# Side-chain swaps in a minibinder for 3-hydroxyacyl-CoA dehydrogenase

The starting design was a helical minibinder of 91 residues, with its first helix lying across the strands and neighboring loops of its target, a 3-hydroxyacyl-CoA dehydrogenase from Actinomycetes. Every structure and binding effect here was computed, not measured.

Target sequence: MPPVVRRLAPYEPPAGVAVIPRPRPRPVPPPVPEPPSPPLDATRLLGVVLEVLDGRRPARLLRQVAVPGLAARLGALVRARSTRMVRAPRICHPSRFVAEVSVTVRREGRVLAVAARAEHRGGQWWLTAFTVLE

Starting design: SDEEEDELEDDIIYLIAMIYNRLVRVGEAVEAGDRDALPPEIAREIEELLRKFAAALGRNPRLHAKYIDKYEEFARTYRRLKGAADRLAAA

Predicted starting complex, target first:
């Protein structure tokens, strides 16, 4: 077979990526540190979803953790199965009130990625996206 | 060892989820016509995550075989989204 699939090399940006100089920023005062994000219990939020999706908890509980469109979509995906988190979720904050959450799950013998997004609104975190990547 | 491979696979799985979340966010911004769909700091972050993914694959041939298609899909998607975002910013 051709060695086309030998693409083990790390992704590298093209040489000379700064061909067109960017304007230098004007002198500005040092940025004020932003307040930390509100605490997020990602294990609880993702746990509720996974248990509901496995048919172990009532689908109405999705409304406590997810925005209505997501809750409805997830409720349609419920079926009997077994999913558990392998380790605690990792959280990244693209902004103070937005979280991107990642966790590894084991589902019926397979190791899968879960990608989720949450937004802090009205004093509470709400899932706005949730996907099990197969 | 099996334990080292399991830890590496867990790292790869986290990288997949983190890259996916960012690519979806950028893709939505591009589709919305946002001229700031791919800020430079986000581009650097996605590129670093892709580098980490590629480096992890280089450490283990079985995991490379298992995940190389996902890596290539993400790299291709990122290049497409970066091109689209650059065109929006230039307009």
């Amino acid at each position: 077979m051709p060695p086309v699939v030998r693409r083990l090399a790390p992704y590298e940006p093209p040489a000379g990526v700064a061909v067109i100089p960017r304007p230098r920023p004007r002198p500005v005062p040092p940025p004020v540190p932003e307040p930390p994000s509100p605490p997020l219990d990602a294990t609880r939020l993702l746990g509720v979803v996974l248990e509901v999706l496995d048919g172990r908890r009532p689908a109405r509980l999705l409304r406590q953790v997810a925005v209505p469109g997501l809750a409805a979509r997830l409720g349609a995906l419920v079926r009997a199965r077994s999913t558990r988190m392998v380790r605690a979720p990792r959280i990244c904050h693209p902004s103070r009130f937005v979280a991107e959450v990642s966790v590894t799950v084991r589902r019926e013998g397979r190791v899968l990625a879960v990608a989720a997004r949450a937004e802090h609104r009205g004093g509470q975190w709400w899932l706005t996206a949730f996907t099990v990547l197969e | 060892s099996d334990e080292e491979e399991d830890e590496l696979e867990d790292d790869i799985i986290y990288l997949i989820a983190m890259i996916y979340n960012r690519l979806v966010r950028v893709g939505e911004a591009v589709e919305a016509g946002d001229r700031d769909a791919l800020p430079p700091e986000i581009a650097r972050e996605i590129e670093e995550l892709l580098r980490k993914f590629a480096a992890a694959l280089g450490r283990n041939p079985r995991l490379h075989a298992k995940y190389i298609d996902k890596y290539e899909e993400f790299a291709r998607t990122y290049r497409r989204l970066k091109g689209a975002a650059d065109r929006l910013a230039a307009a």

Along that helix, Ile13, Tyr14, Ile16, Ala17 and Tyr20 rested on the target's strands. Tyr14 and Asn21 made hydrogen bonds to the target's backbone. On either side lay a salt bridge, from binder Asp10 to target Arg87 and from binder Arg25 to target Glu100. Each round made one swap in the baseline, the best design up to that point.

1. We began with D11Q, which was predicted to be neutral. Neither aspartate nor glutamine at this first-helix position kept a lasting contact with the target. The pose moved, but the starting design remained the baseline.

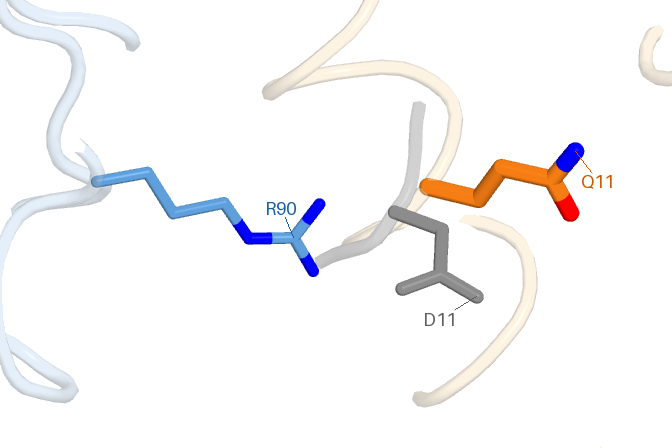
D11Q beside target Arg90, with the old side chain in gray, the new one in orange and the target's residues in blue. Throughout, dashed lines are the polar contacts of just the one model drawn; the description keeps to bonds found in a majority of the models.

2. M18E was predicted to improve binding and became the baseline. Binder Met18 had only grazed target Ser102, and in a shifted pose the glutamate brushed both Ser102 and Arg90. A negative charge near that arginine plausibly helped, though such light contacts left the reason uncertain.

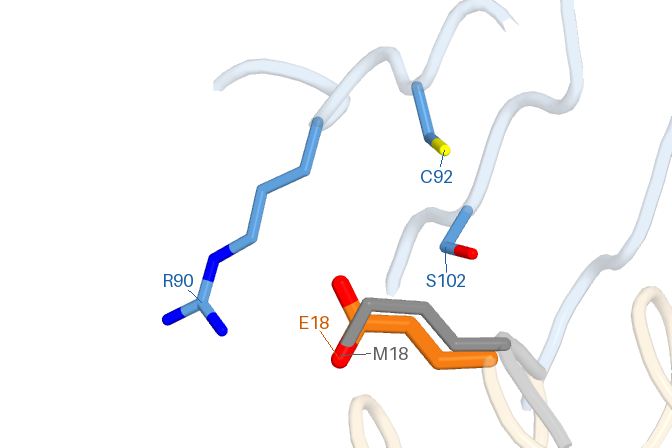
M18E with target Arg90, Cys92 and Ser102.

3. The calculation strongly disfavored Y20L, and it was dropped. Binder Tyr20 had lain against target Ala115, Thr131 and Leu133, whereas the leucine variant could not be placed reliably. Leucine probably lacked the reach and flat surface to cover this patch.

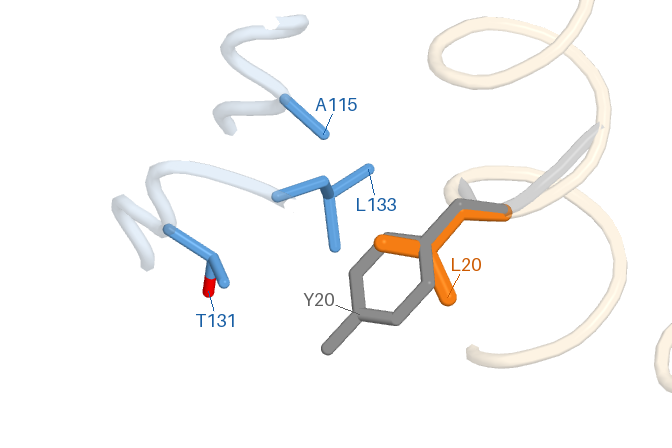
Y20L with target Ala115, Thr131 and Leu133.

4. E18Q was predicted to impair binding severely, so Glu18 stayed. Glutamine lost the light contacts with target Arg90 and Ser102. The binder shifted, its Ile16 leaving target Ala113 while its Arg22 paired with target Glu100. Since glutamine is nearly glutamate's shape, and both it and methionine fared worse, charge seemed the useful feature.

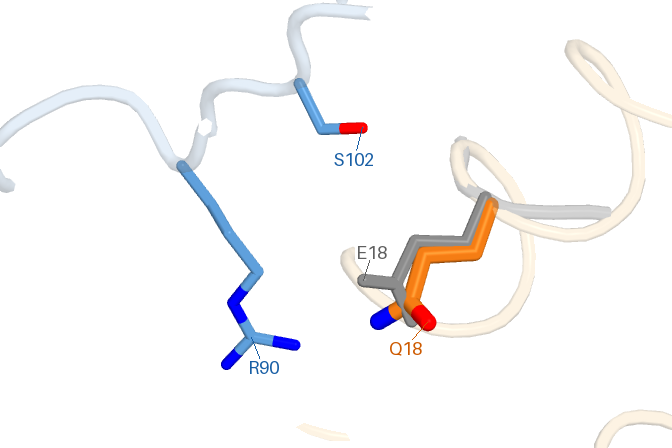
E18Q near target Arg90 and Ser102.

5. Next came I16L, with little predicted effect. Either side chain rested on target Ala113, suggesting that this greasy contact tolerated a change in branching. The baseline kept Ile16.

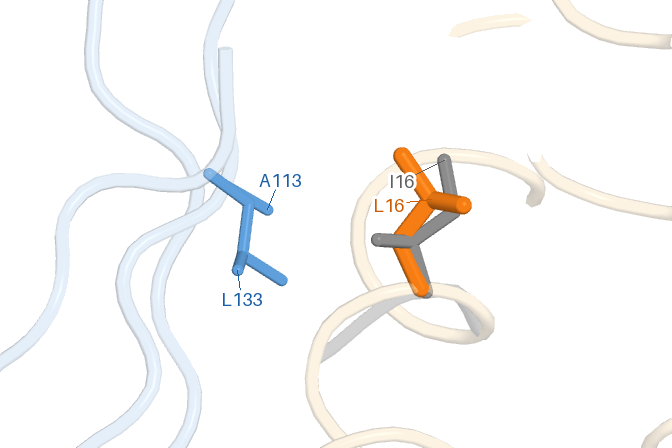
I16L alongside target Ala113 and Leu133.

6. N21D was predicted to destabilize the complex greatly and was rejected. Binder Asn21 had sat against target Glu100 and Ala115 and hydrogen-bonded to the backbone of Val101. With aspartate, no dependable binding arrangement emerged. The swap removed an amide donor and would have put a negative charge beside target Glu100, and either could have been costly.

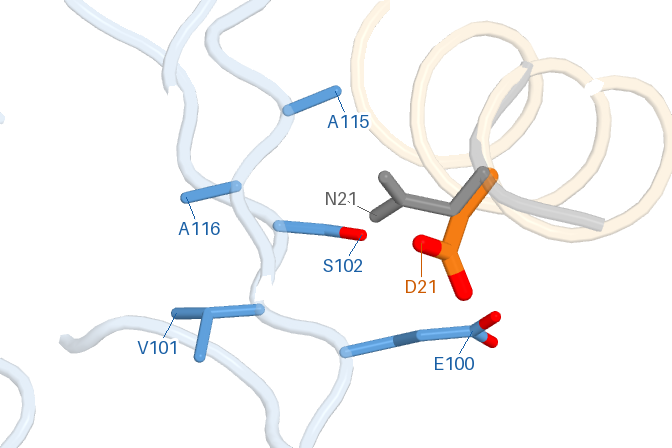
N21D among target Glu100, Val101, Ala115 and Ala116.

7. R25K was predicted to be highly deleterious. Binder Arg25 had leaned on target Pro94 and paired with Glu100, but lysine held neither. The pose shifted and binder Asn21 lost its contacts, and new salt bridges from binder Asp11 and Arg22 to target Arg90 and Glu100, respectively, did not compensate. Arginine stayed, its longer reach and broad guanidinium group apparently offering more than charge alone.

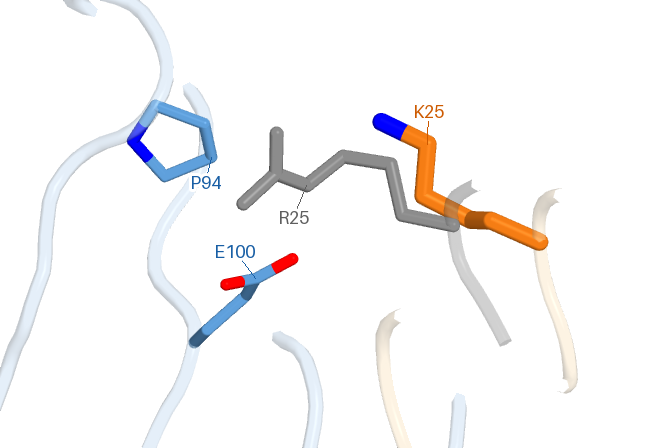
R25K with target Pro94 and Glu100.

8. With Y20M, binding was predicted to be badly impaired, and the swap was discarded. In place of the tyrosine's fit against target Ala115, Thr131 and Leu133, there was no trustworthy pose. Methionine and leucine had now both fallen short, suggesting that hydrophobicity could not substitute for the phenol ring.

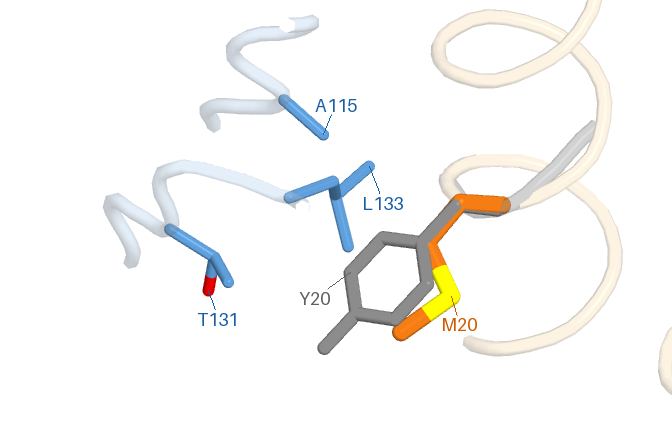
Y20M beside target Ala115, Thr131 and Leu133.

9. D10I was favored by the calculation and joined Glu18 in the baseline. Binder Asp10 had formed a salt bridge with target Arg87. Isoleucine still lay against that arginine and also reached target Val86 and Thr104, while binder Glu7 took over the salt bridge. The design thus appeared to gain nonpolar packing without leaving the arginine unpaired.

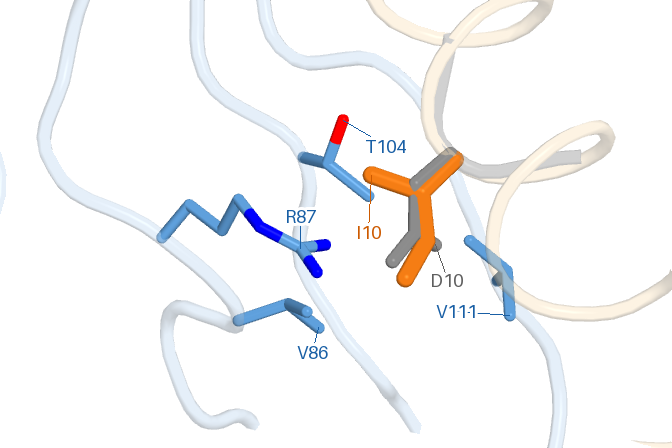
D10I with target Val86, Arg87, Thr104 and Val111.

10. A17R was predicted to destabilize the complex severely, so alanine was retained. Its methyl group had fitted against target Ser102 and Ala115 in the middle of the interface. The arginine variant found no convincing placement, most likely because there was too little room between helix and strands.

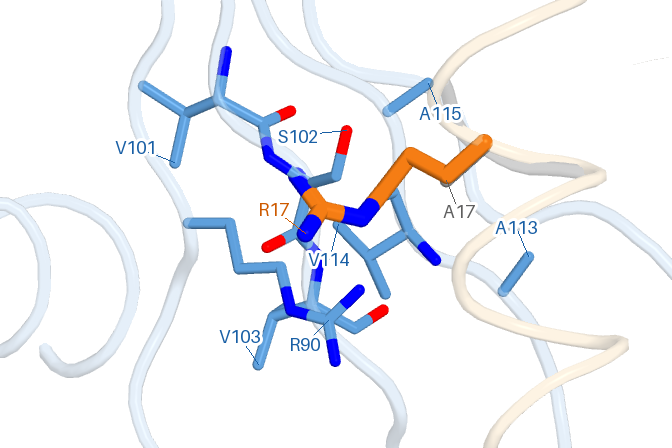
A17R amid target Arg90, Ser102, Ala113 and Ala115.

11. N21M was strongly disfavored by the calculation and set aside. Methionine kept the packing against target Glu100 and Ala115 and extended it to Ala116 and Arg117, and binder Glu18 gained a salt bridge to target Arg90. Yet the hydrogen bond to the target's Val101 backbone was gone. Taken with the aspartate result, this pointed to the asparagine amide as the feature that mattered.

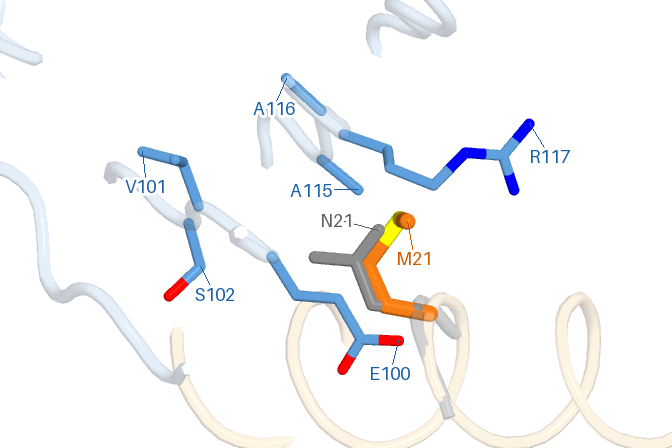
N21M with target Glu100, Val101, Ala115, Ala116 and Arg117.

12. On the second helix, E47H was predicted to be neutral and was not kept. Binder Glu47 had just skimmed target Pro3, and histidine had no regular partner. A salt bridge appeared between binder Arg22 and target Glu100, without evident benefit.

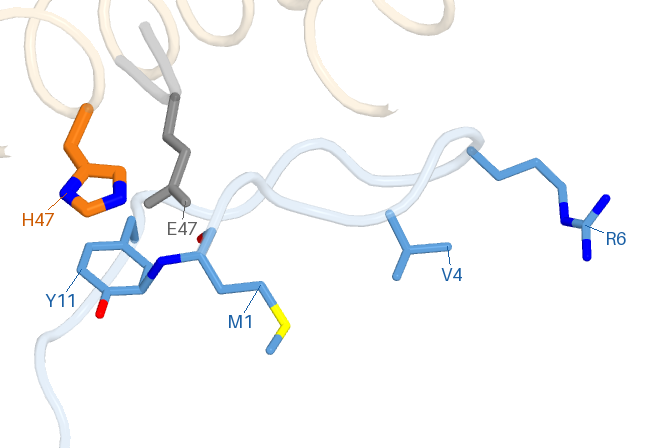
E47H near target Met1, Val4, Arg6 and Tyr11.

13. A75L, on the third helix, left predicted binding about the same. Neither side chain engaged the target consistently, although the pose shifted and binder Glu47 came to rest on target Leu8. The baseline stood.

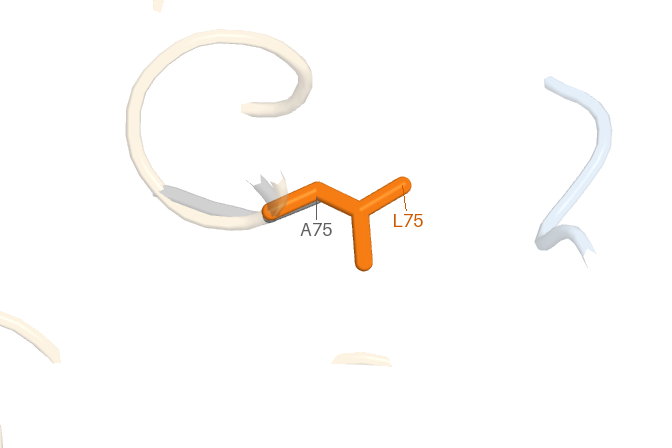
A75L, with no target residue near enough to be drawn.

14. The calculation neither favored nor disfavored E47S, and Glu47 remained. Serine gave up the glutamate's faint touch on target Pro3. Like the histidine swap, it suggested that this position contributed little.

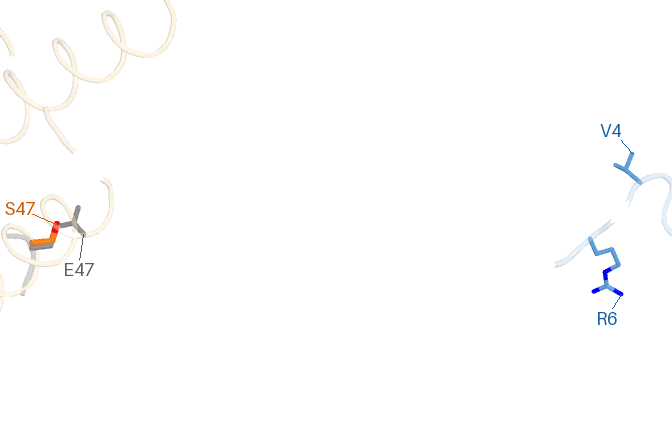
E47S with target Val4 and Arg6.

15. Back on the first helix, E7D was predicted to be neutral. The shorter aspartate preserved the salt bridge to target Arg87, whose flexible side chain could presumably meet either acid. Glu7 stayed in the baseline.

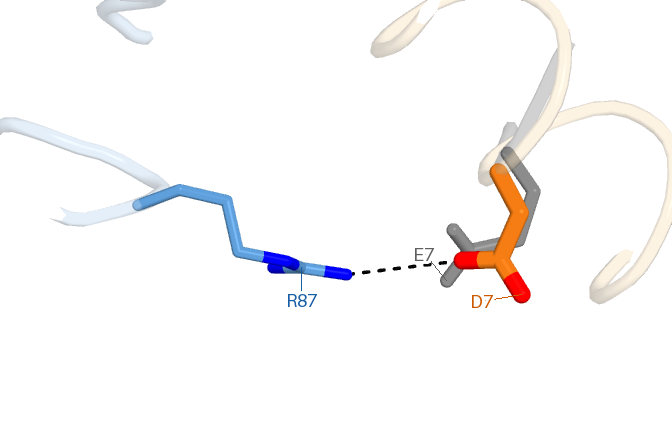
E7D beside target Arg87.

16. K70Y made no appreciable difference to the predicted stability of the complex. On the binder's third helix, Lys70 had scarcely reached target Glu134. Tyrosine hydrogen-bonded to that residue's backbone and lay against target Leu133, while the shifted pose paired binder Arg22 with target Glu100. Why these additions brought no gain was unclear, and the swap was not adopted.

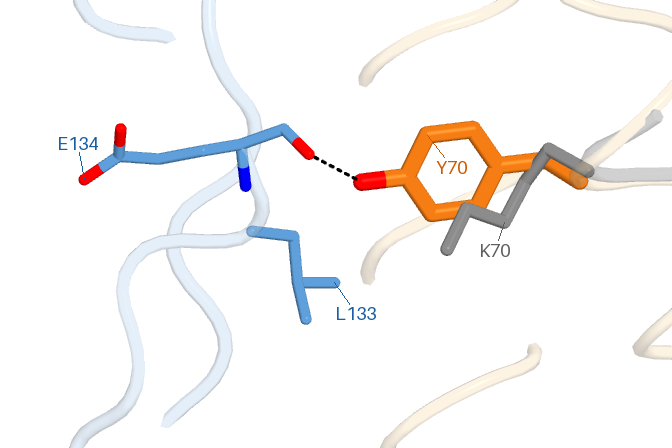
K70Y with target Leu133 and Glu134.

17. I13N was predicted to stabilize the complex and was carried forward. Asparagine kept the isoleucine's contacts with target Thr104, Val111, Leu112 and Ala113, and added a hydrogen bond to the Ala113 backbone. Nearby, binder Asp6 paired with target Arg106, binder Asp11 paired with target Arg87, and binder Ile10 gained a backbone hydrogen bond to target Thr104. The amide may have satisfied an exposed backbone group and helped seat this end of the helix.

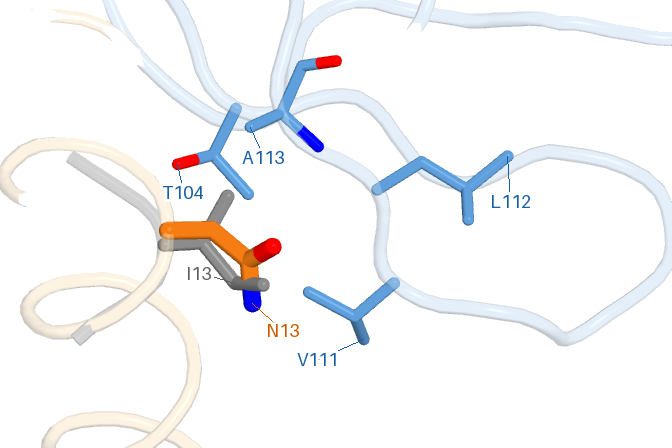
I13N among target Thr104, Val111, Leu112 and Ala113.

18. D6W was predicted to be neutral, leaving the baseline as it was. Tryptophan exchanged the salt bridge to target Arg106 for packing against Val86, Arg106 and Val111. Meanwhile, target Arg87 lost its salt bridge with binder Asp11 and its backbone hydrogen bond with binder Tyr14. The added packing and lost polar contacts seemed roughly to cancel.

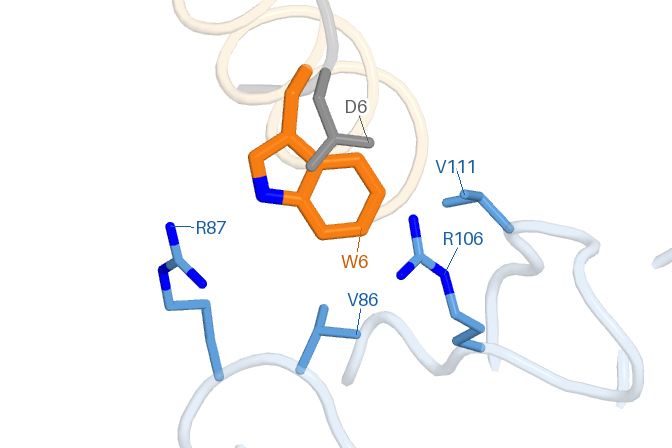
D6W with target Val86, Arg87, Arg106 and Val111.

The best design overall was D10I/I13N/M18E. The calculation favored it by a wide margin over the start, and its interface was modelled with confidence.

Final design: SDEEEDELEIDINYLIAEIYNRLVRVGEAVEAGDRDALPPEIAREIEELLRKFAAALGRNPRLHAKYIDKYEEFARTYRRLKGAADRLAAA

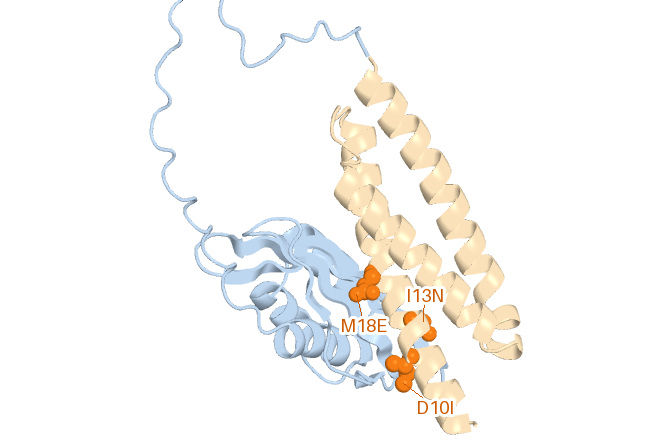
The whole final complex, with the target in pale blue, the binder in pale orange and the D10I/I13N/M18E side chains as orange spheres.

So what did this target want from a binder? The predictions favored a helix lying close against its strands, with small Ala17 at the center, aromatic Tyr20 over target Ala115, Thr131 and Leu133, and isoleucine or leucine at binder position 16. They preferred nonpolar Ile10 beside target Val86 and Thr104, and asparagines at binder positions 13 and 21 to hydrogen-bond with the target's backbone. Binder Tyr14 also made broad contact, although it was never varied.

Around that core, the predictions favored complementary charges. Binder Glu18 paired with target Arg90 in the final model, binder Arg25 held target Glu100, and acids near the start of the helix faced target Arg87 and Arg106. The things to avoid in the binder were a bulky residue at 17, an aliphatic replacement at 20, loss of the amide at 21, loss of the charge at 18 and lysine at 25. The swaps tried on the other helices brought no predicted gain, even when they added contacts.